# Designing a nanobody against ribonuclease VapC

Our target is ribonuclease VapC from Acidobacteriota.

Target sequence: MTSILIDSDILIEVSRGRDAGLVTKWDSLARSQAVLVCSPVTVAELWHGARPQEHKILEDLFAVIQCVPIDLEIGRRAGDYLRVFAKSHSVELGDALIAATASLHGLELWTRNRRHYPMKGLAFF

Starting nanobody, numbered sequentially along the chain: QVQLVESGGGLVQVGGSLRLSCVVSGSVSSFALMGWYRQAPGKRREMVADITFFGTTRYAGSVKGRFTISRDNAKKTSYLQMNNVKPEDTGVYYCRLGNRNSYWGQGTQVTVSS

Predicted complex (target, then binder):
Amino acid sequence: MTSILIDSDILIEVSRGRDAGLVTKWDSLARSQAVLVCSPVTVAELWHGARPQEHKILEDLFAVIQCVPIDLEIGRRAGDYLRVFAKSHSVELGDALIAATASLHGLELWTRNRRHYPMKGLAFF
Amino acid sequence: QVQLVESGGGLVQVGGSLRLSCVVSGSVSSFALMGWYRQAPGKRREMVADITFFGTTRYAGSVKGRFTISRDNAKKTSYLQMNNVKPEDTGVYYCRLGNRNSYWGQGTQVTVSS
């Protein structure tokens, strides 16, 4: 059973349905037993950028995705990542929290921006 | 509360056509997989077809080329167009919403007669 942590850039493009490659990957997951998860960071980013006409599609999208809470251990690991990579790779707090979530929960990270995730040991989808 | 209501079942002659509908009511994600399953007397429930939000379809080999699944995302409805029906298509047809965590309708009887 595979658990996939989905980054904001993926969810935005899925909600719009215009990228055939992402749609194909999404369709395969919809038929699989994979567990789709996201971070509260991702939720905040999508709702911050959402237009009123996008609220329904986002509600529907999040209804099939589980949200992984951010706890002390995730926060601590994100801090460690920032200490190492914030200056060298311009890693921001959101990226660090997502990476820490993926690392601590053994999740495969689905993103189009791997450059944002220089941390070793991350598995990508 | 989520409810799935099938309709369109009934008696159909061999070689004929029938169209099943499943209307989903309640608070449900449009991204949920929609599917049709069937169960003949004394047999296990088997997948017939499913369709994703984006319209990508999958069919059981026994119905490929004869049945067509479609969905109307705005109406939260799926359809199963059954063409060139055979006696082995007889059974109770159930609509399904979701995959890992799913909802089922109560079923609609399809009987293929010669």
């Amino acid at each position: 059973m595979t658990s996939i942590l989905i980054d904001s850039d993926i969810l935005i493009e899925v909600s719009r349905g215009r990228d055939a490659g992402l749609v194909t990957k999404w369709d395969s997951l919809a038929r699989s037993q994979a567990v789709l998860v996201c971070s509260p960071v991702t939720v905040a980013e999508l709702w911050h950028g959402a237009r009123p006409q996008e609220h329904k599609i986002l509600e529907d999208l999040f209804a099939v995705i589980q949200c992984v809470p951010i706890d002390l251990e995730i926060g601590r690991r994100a801090g460690d990542y920032l200490r190492v990579f914030a200056k060298s790779h311009s890693v921001e707090l959101g990226d660090a929290l997502i990476a820490a979530t993926a690392s601590l929960h053994g999740l495969e990270l689905w993103t189009r921006n791997r450059r944002h995730y220089p941390m070793k040991g991350l598995a990508f989808f | 509360q989520v409810q799935l209501v099938e309709s369109g079942g009934g008696l159909v002659q061999v070689g004929g056509s029938l169209r099943l509908s499943c209307v989903v009511s309640g608070s449900v994600s449009s991204f949920a997989l929609m599917g049709w399953y069937r169960q003949a007397p004394g047999k296990r429930r088997e997948m017939v077809a499913d369709i994703t939000f984006f319209g990508t379809t999958r069919y059981a080999g026994s119905v490929k080329g004869r049945f067509t699944i479609s969905r109307d995302n705005a109406k939260k409805t799926s359809y199963l167009q059954m063409n060139n029906v055979k006696p082995e298509d007889t059974g109770v047809y159930y609509c399904r919403l979701g995959n890992r965590n799913s909802y089922w309708g109560q079923g609609t009887q399809v009987t293929v007669s010669s």

Every structure and outcome here comes from a model's prediction, and none from an experiment.

## 1. Ser29Arg/Phe54Thr

We begin with Ser29Arg/Phe54Thr, which is predicted to destabilize the complex severely. In the parent, the design we are editing, Ser29 of the first binding loop, CDR1, hydrogen-bonds to the backbone of target Asp60. Phe54, in CDR2, lies against target Val14, Gly17, Val23 and Trp26.

A small, polar threonine probably covers that nonpolar patch poorly. But the variant has no reliable modelled position on the target, and either replacement could be responsible. We keep the starting design.

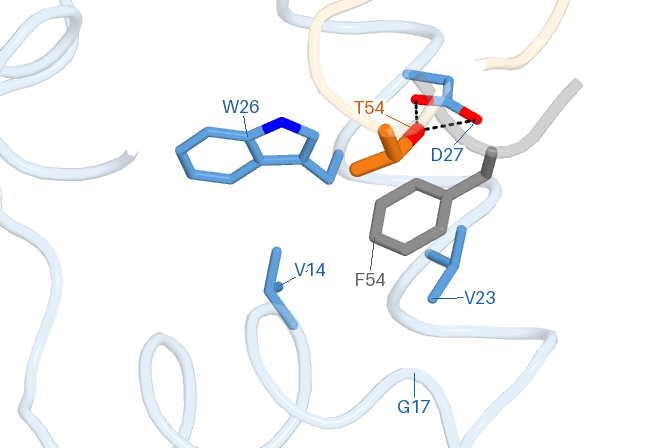
Phe54Thr beside target Val14, Gly17, Val23 and Trp26, with the old side chain in gray, the new one in orange and the target's residues in blue. Here and below, any dashes link polar atoms that lie close in one sampled model; a bond that most other predictions lack is treated as absent in the text.

## 2. Ser29Arg/Asp50Ile

With Ser29Arg/Asp50Ile, predicted binding is greatly reduced. Consider what Asp50 does in the parent: from CDR2, it forms a salt bridge with target Arg31. Isoleucine has no charge to offer, and an arginine may be too bulky for the place Ser29 occupies. Both ideas are inferences, since the model cannot place this variant with confidence.

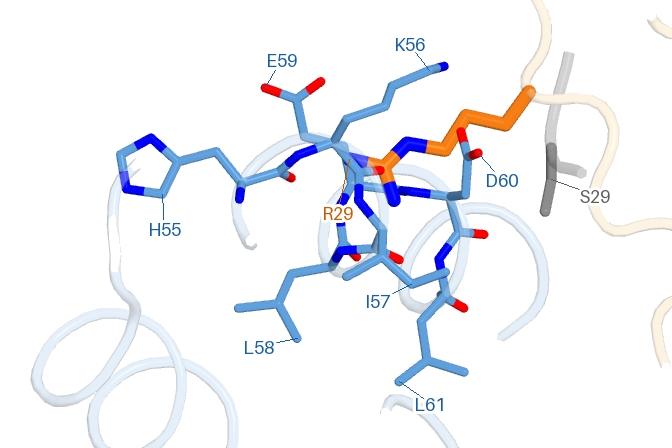
Ser29Arg near target Lys56, Glu59 and Asp60, with the variant superimposed on the parent's pose.

## 3. Phe31Gly/Asp50Trp/Thr57Asp

The variant Phe31Gly/Asp50Trp/Thr57Asp is predicted to bind far more weakly. Phe31, in CDR1, nestles among target Trp26, Ile57, Asp60, Leu61 and Val64, a largely hydrophobic pocket built from helices. Glycine would leave it empty. Meanwhile, tryptophan gives up the salt bridge from Asp50 to target Arg31, a residue that binder Thr57 only grazes. No dependable pose emerges, and we cannot divide the blame.

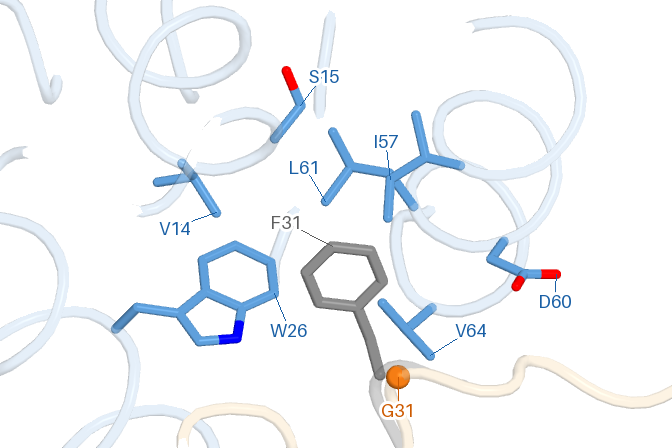
Phe31Gly, overlaid on the parent's pose, among target Trp26, Ile57, Leu61 and Val64.

## 4. Thr52His

Now take Thr52His in CDR2, which is computed to be highly unfavorable. The parent's threonine rests against target Asp27 and hydrogen-bonds to it. Histidine can form hydrogen bonds too, but its ring is larger and holds its polar atoms in different places. The variant's pose is uncertain, so we can only infer that this site is particular about shape.

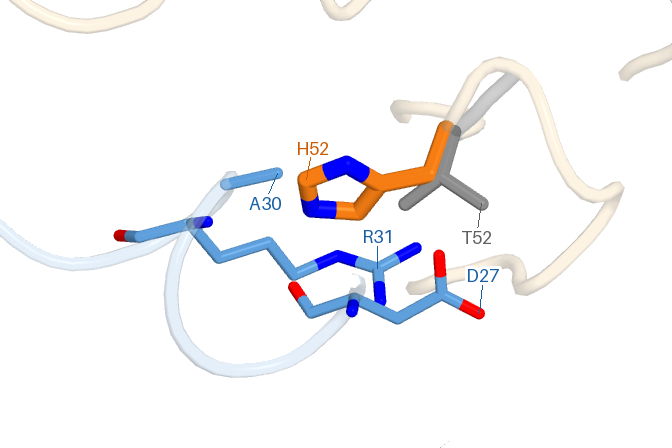
Thr52His near target Asp27, Ala30 and Arg31, with the variant laid onto the parent's pose.

## 5. Leu33Asp

Leu33Asp, in CDR1, is predicted to be deleterious. Leu33 leans on target Arg31, so you might expect an acid to be welcome here. Remember, though, that binder Asp50 already pairs with that arginine. A second carboxylate may pay the cost of shedding water and gain little in return, although we have no trustworthy pose to check this against.

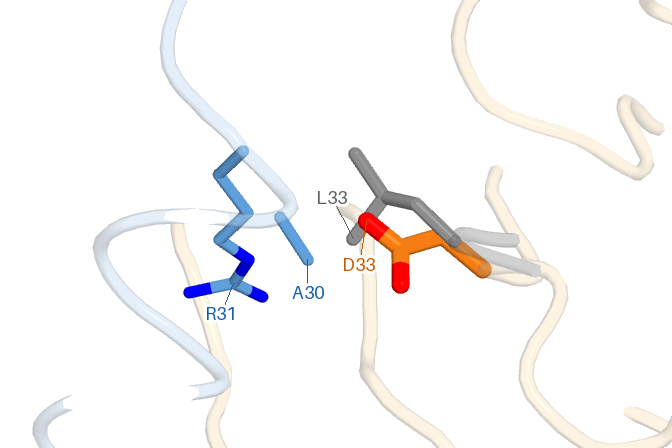
Leu33Asp next to target Ala30 and Arg31.

## 6. Phe31Val/Leu33Trp/Asp50Ile

Predicted binding is sharply reduced for Phe31Val/Leu33Trp/Asp50Ile. The model settles on no clear arrangement, so we reason from the parent. Valine would fill less of the pocket around target Trp26 and Leu61. Beside target Arg31, tryptophan adds bulk while isoleucine removes the partner charge. Any of these could matter, and the starting design remains our parent.

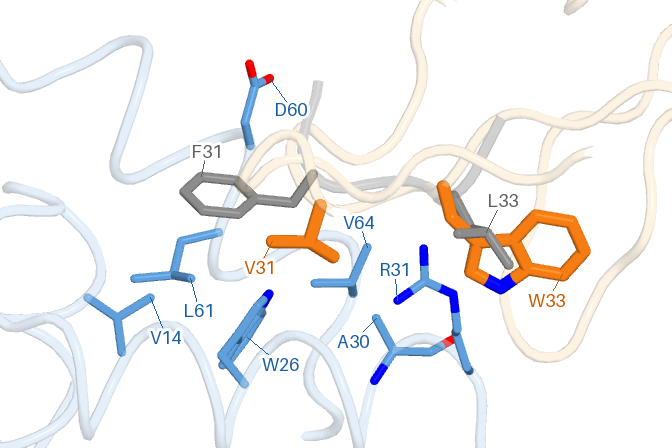
Phe31Val and Leu33Trp, superimposed on the parent's pose, with target Trp26, Arg31, Leu61 and Val64.

## 7. Gly98Lys

We turn to CDR3, where Gly98Lys is predicted to stabilize the complex substantially. Glycine makes no lasting contact with the target, whereas lysine hydrogen-bonds to the backbone of target Ala30 and Ser32. Here a target helix ends, and such ends typically expose carbonyl oxygens, which probably suit a long, positively charged donor.

The neighbors adjust as well. Binder Asn99 loses its bonds to the backbone of target Arg31 and Ser32 and picks up contact with Val64, while binder Arg100 leaves target Val35. This variant becomes the parent.

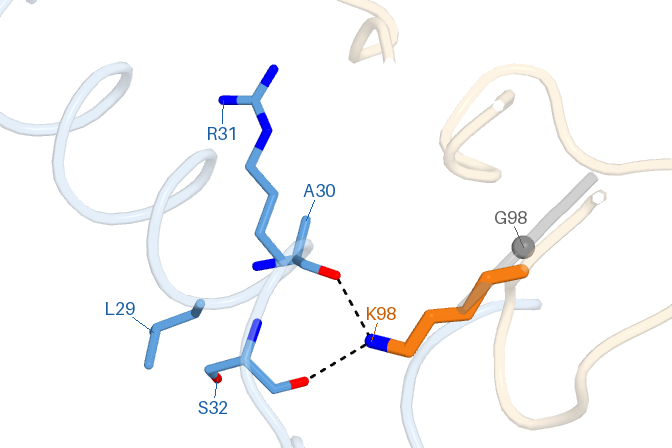
Gly98Lys alongside target Leu29, Ala30, Arg31 and Ser32.

## 8. Ser29Lys/Phe54Leu

On this new parent, Ser29Lys/Phe54Leu is computed to be strongly unfavorable. Lysine might look like a natural partner for target Asp60, but Ser29 bonds to that residue's backbone, an arrangement that may need a short side chain. Leucine keeps position 54 hydrophobic, yet lacks the broad ring that spans target Val14, Gly17, Val23 and Trp26. With two replacements and no reliable pose, these explanations stay tentative.

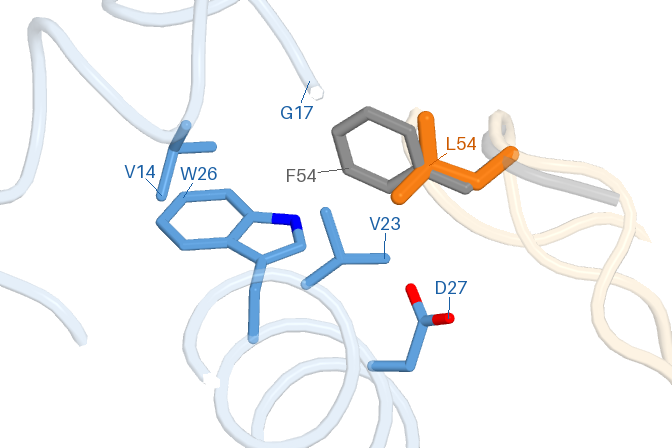
Phe54Leu, laid onto the parent's pose, facing target Val14, Gly17, Val23 and Trp26.

## 9. Ala32Pro

The Ala32Pro variant is predicted to bind more weakly. In CDR1, alanine only brushes target Val64, while proline packs against it, and binder Ser30 gains packing with target Asp60. So the contacts do not explain the result. Proline restricts the backbone and removes an amide hydrogen, which may strain the loop. We keep the alanine.

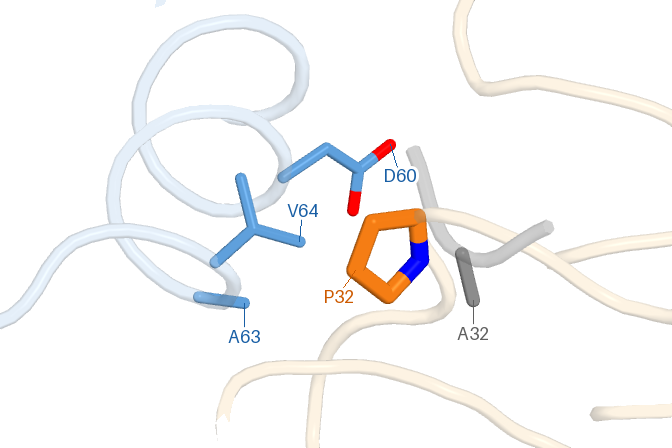
Ala32Pro near target Asp60, Ala63 and Val64.

## 10. Phe31Trp/Thr56Asn

With Phe31Trp/Thr56Asn, predicted binding is greatly improved. Tryptophan retains the phenylalanine's contacts with target Trp26, Ile57, Asp60, Leu61 and Val64, and extends to Val14 and Ser15. It also hydrogen-bonds to the backbone of target Ile57. An indole offers both a wider surface and an NH donor, and this pocket appears to use both.

In CDR2, Asn56 does what threonine did, bonding to target Asp27 and, through its own backbone, to target Arg31. The contacts point toward Trp31, but this variant does not isolate its effect. We carry both replacements forward.

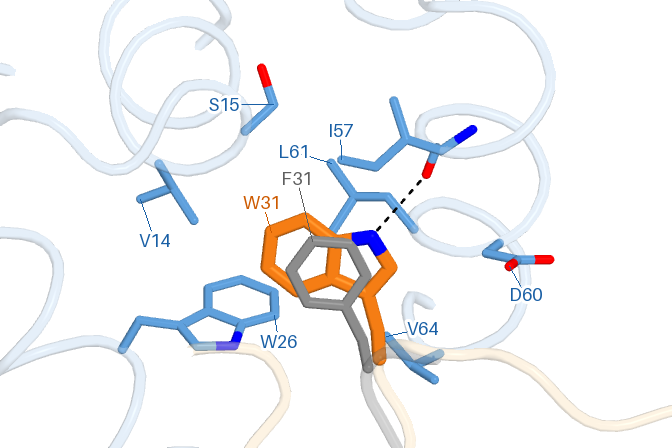
Phe31Trp surrounded by target Val14, Ser15, Trp26, Ile57, Leu61 and Val64.

## 11. Ser29Leu/Asp50Gly/Phe54Tyr

Ser29Leu/Asp50Gly/Phe54Tyr is predicted to be severely deleterious. Glycine cannot reproduce either the packing or the salt bridge between Asp50 and target Arg31. Leucine puts nonpolar bulk beside target Asp60, and tyrosine brings a hydroxyl to the patch around target Val14 and Val23. The pose is unresolved, so we should not conclude that tyrosine alone would do harm.

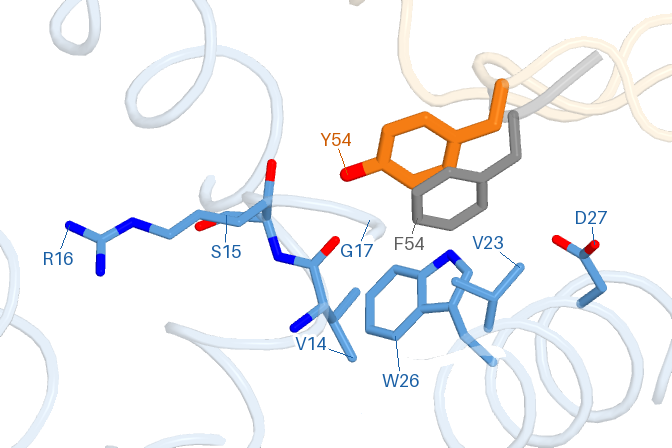
Phe54Tyr, overlaid on the parent's pose, near target Val14, Gly17, Val23 and Trp26.

## 12. Lys98Arg/Arg100Ser

Back in CDR3, Lys98Arg/Arg100Ser is predicted to destabilize the complex. Arg98 preserves the bonds to the backbone of target Ala30 and Ser32. The larger change is at position 100, where this parent's arginine bonds to the backbone of target Phe62, Ala63 and Ile65 and lies along Val64 and Gln66. Serine holds none of those contacts, and the backbone of binder Ser30 also loses its bond to target Asp60. Shortening residue 100 is a plausible cause, though Arg98 may contribute.

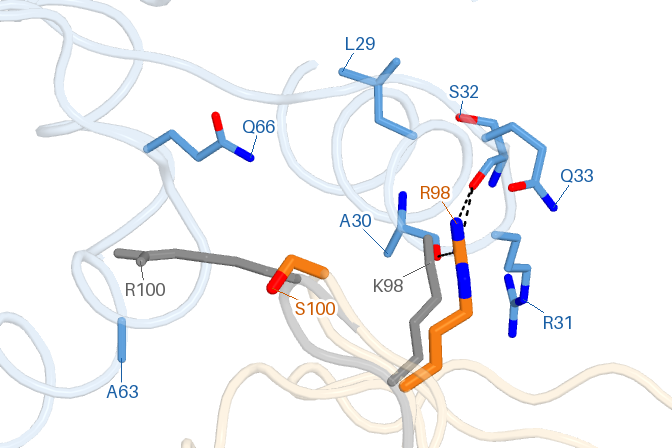
Lys98Arg and Arg100Ser with target Ala30, Ser32, Ala63 and Gln66.

## 13. Asp50Thr/Phe54Leu/Asn99Met

Next comes Asp50Thr/Phe54Leu/Asn99Met, which is predicted to bind much more weakly. It removes the charge that pairs with target Arg31, takes the aromatic ring off the patch around target Val23, and alters a CDR3 residue touching target Val64. The first two losses could plausibly account for the outcome, but the new contacts cannot be modelled reliably. The parent stays as it is.

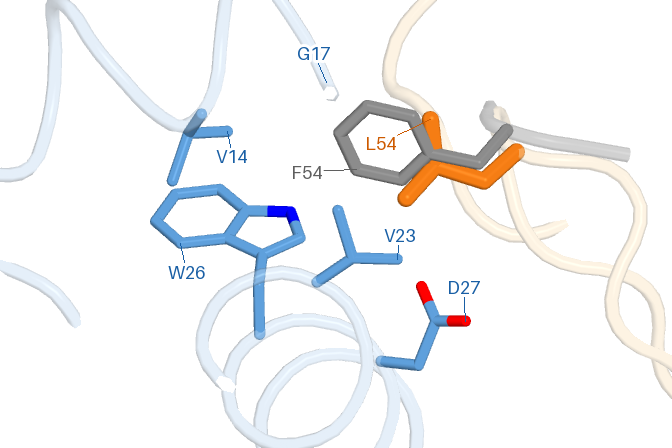
Phe54Leu beside target Val14, Gly17, Val23 and Trp26.

## 14. Leu33Ala/Arg58Tyr/Arg100Ile

The combination Leu33Ala/Arg58Tyr/Arg100Ile is computed to be favorable. In the parent, Arg58 of CDR2 sits against target Arg31, positive beside positive. Tyrosine removes that likely repulsion, keeps the packing, and adds packing and a hydrogen bond with target Asp27. Ala33 touches target Ala30 where leucine touched Arg31. Ile100 gives up the arginine's hydrogen bonds but lies against target Val64, Ile65 and Gln66.

The effects spread. Binder Thr52 now also touches target Arg31, and binder Arg96 bonds to the backbone of target Arg31 and Ser32. In exchange, binder Ser30, Asn56 and Lys98 lose backbone-mediated bonds with target Asp60, Arg31 and Ala30, respectively. No one replacement can claim the gain, and all three pass into the new parent.

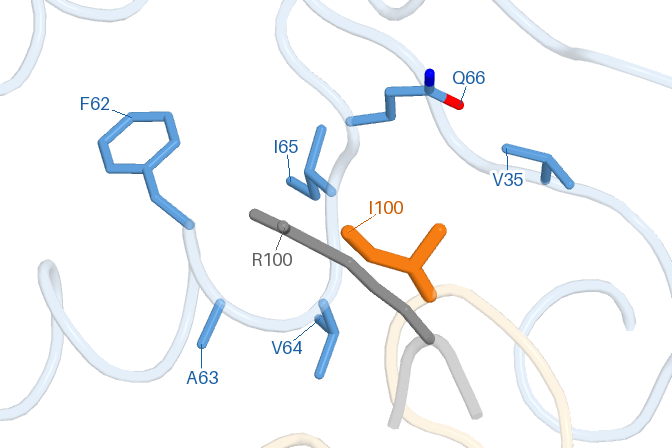
Arg100Ile alongside target Val64, Ile65 and Gln66.

## 15. Phe54Leu

What about Phe54Leu by itself? It is predicted to be strongly deleterious. Phenylalanine reaches target Val14, Gly17, Val23 and Trp26, while leucine reaches only Val23. CDR1 is affected too: Ser30 loses its hydrogen bond to target Asp60, and Trp31 loses its bond to target Ile57 and its packing with Val64. Hydrophobicity alone seems insufficient, and the ring may also help seat the neighboring loop.

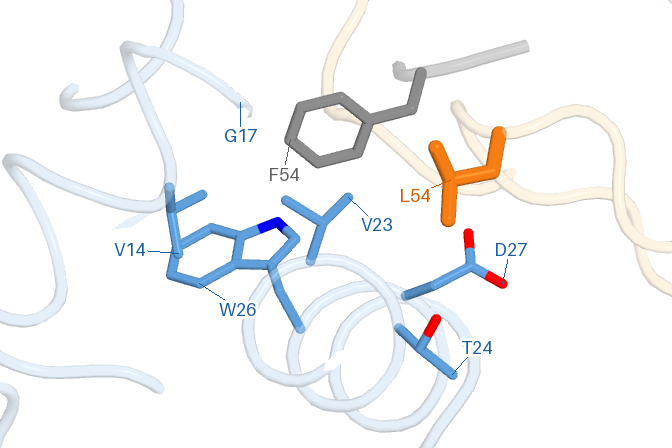
Phe54Leu facing target Val14, Gly17, Val23 and Trp26.

## 16. Thr52Ser

For Thr52Ser, predicted binding is markedly reduced. Serine keeps the hydrogen bond to target Asp27 but loses the packing against Asp27 and Arg31, and binder Ser29 no longer rests on target Asp60. The chemical difference is just a methyl group. Taken with the histidine result, this suggests a closely fitted space that threonine fills well.

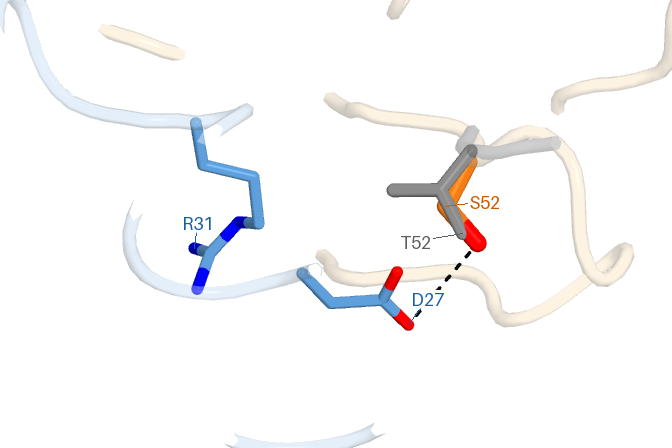
Thr52Ser with target Asp27 and Arg31.

## 17. Trp31Phe/Lys98Asn/Ile100Arg

Trp31Phe/Lys98Asn/Ile100Arg is predicted to destabilize the complex greatly. Phenylalanine gives up contact with target Val14 and Ser15 and the bond to Ile57, and binder Phe53 also loses its packing on that isoleucine. In this parent, Lys98 bonds to the backbone of target Leu29, Ser32 and Ala34; the shorter, neutral asparagine bonds to that of Ala30 and Ser32.

Arg100 regains its bonds to the backbone of target Phe62, Ala63 and Ile65. The changes at 31 and 98 may outweigh that recovery, but we cannot separate them.

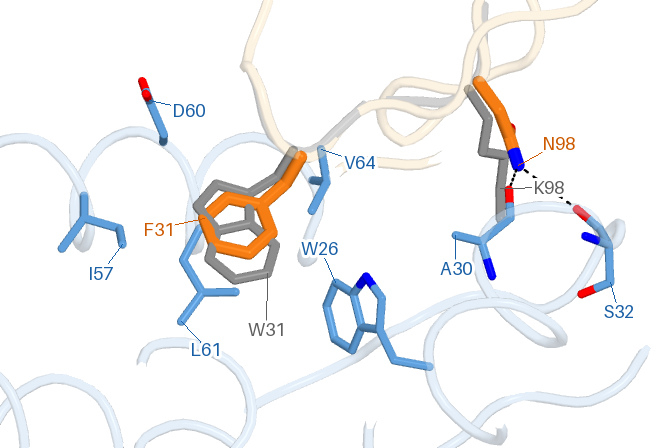
Trp31Phe and Lys98Asn with target Trp26, Ala30, Ser32, Ile57 and Leu61.

## 18. Lys98Thr

The replacement Lys98Thr is computed to be very unfavorable. Where lysine hydrogen-bonds to the backbone of target Leu29, Ser32 and Ala34, threonine merely skims Ala30 and Ser32. It has a hydroxyl, but apparently lacks the reach, and perhaps the charge, that this site rewards. That agrees with our comparison of glycine and lysine, and Lys98 stays.

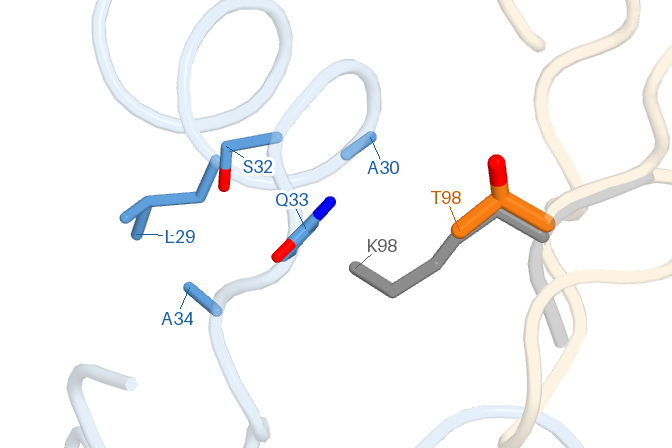
Lys98Thr near target Leu29, Ala30, Ser32 and Ala34.

## The resulting design

The best design overall is variant 14, which is predicted to bind far more tightly than the starting nanobody. It carries Phe31Trp/Leu33Ala/Thr56Asn/Arg58Tyr/Gly98Lys/Arg100Ile.

Final sequence: QVQLVESGGGLVQVGGSLRLSCVVSGSVSSWAAMGWYRQAPGKRREMVADITFFGNTYYAGSVKGRFTISRDNAKKTSYLQMNNVKPEDTGVYYCRLKNINSYWGQGTQVTVSS

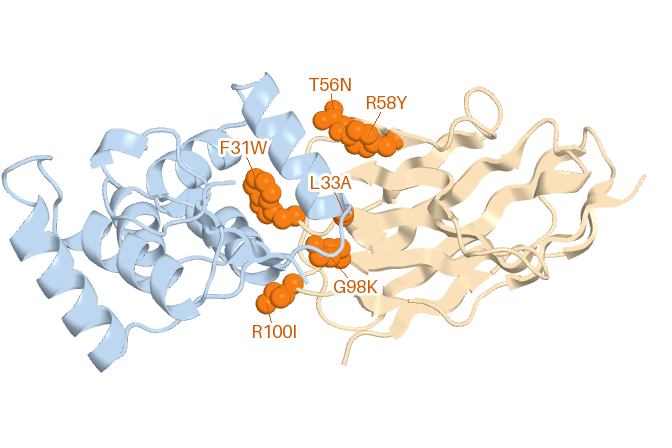
The whole final complex, with the target in pale blue, the binder in pale orange and the side chains that differ from the start as orange spheres.

## What this target wants from a binder

First, the predictions favor large aromatic side chains on the target's hydrophobic surface. Binder Trp31 fills the pocket lined by target Trp26, Ile57, Leu61 and Val64 and adds a hydrogen bond, while binder Phe54 covers the adjoining patch at target Val14, Gly17 and Val23.

Second, they favor a closely fitted polar group around target Asp27 and Arg31. On the binder, that means threonine at 52, accompanied by Asp50, Asn56 and Tyr58. The evidence is firmest for Thr52, because the others change only alongside further replacements.

Third, they favor a long, positive donor at binder position 98, with lysine reaching the target's backbone where a helix gives way to a loop. Position 100 appears to need enough side chain to lie along target Val64 and Gln66, as isoleucine and arginine both do.

As for what to avoid, the predictions argue against leucine at binder position 54, histidine or serine at 52, a short residue at 98, proline at 32 and aspartate at 33. Enlarging Ser29, shrinking residue 31 and removing the charge of Asp50 are also disfavored, although we see those changes only in combination.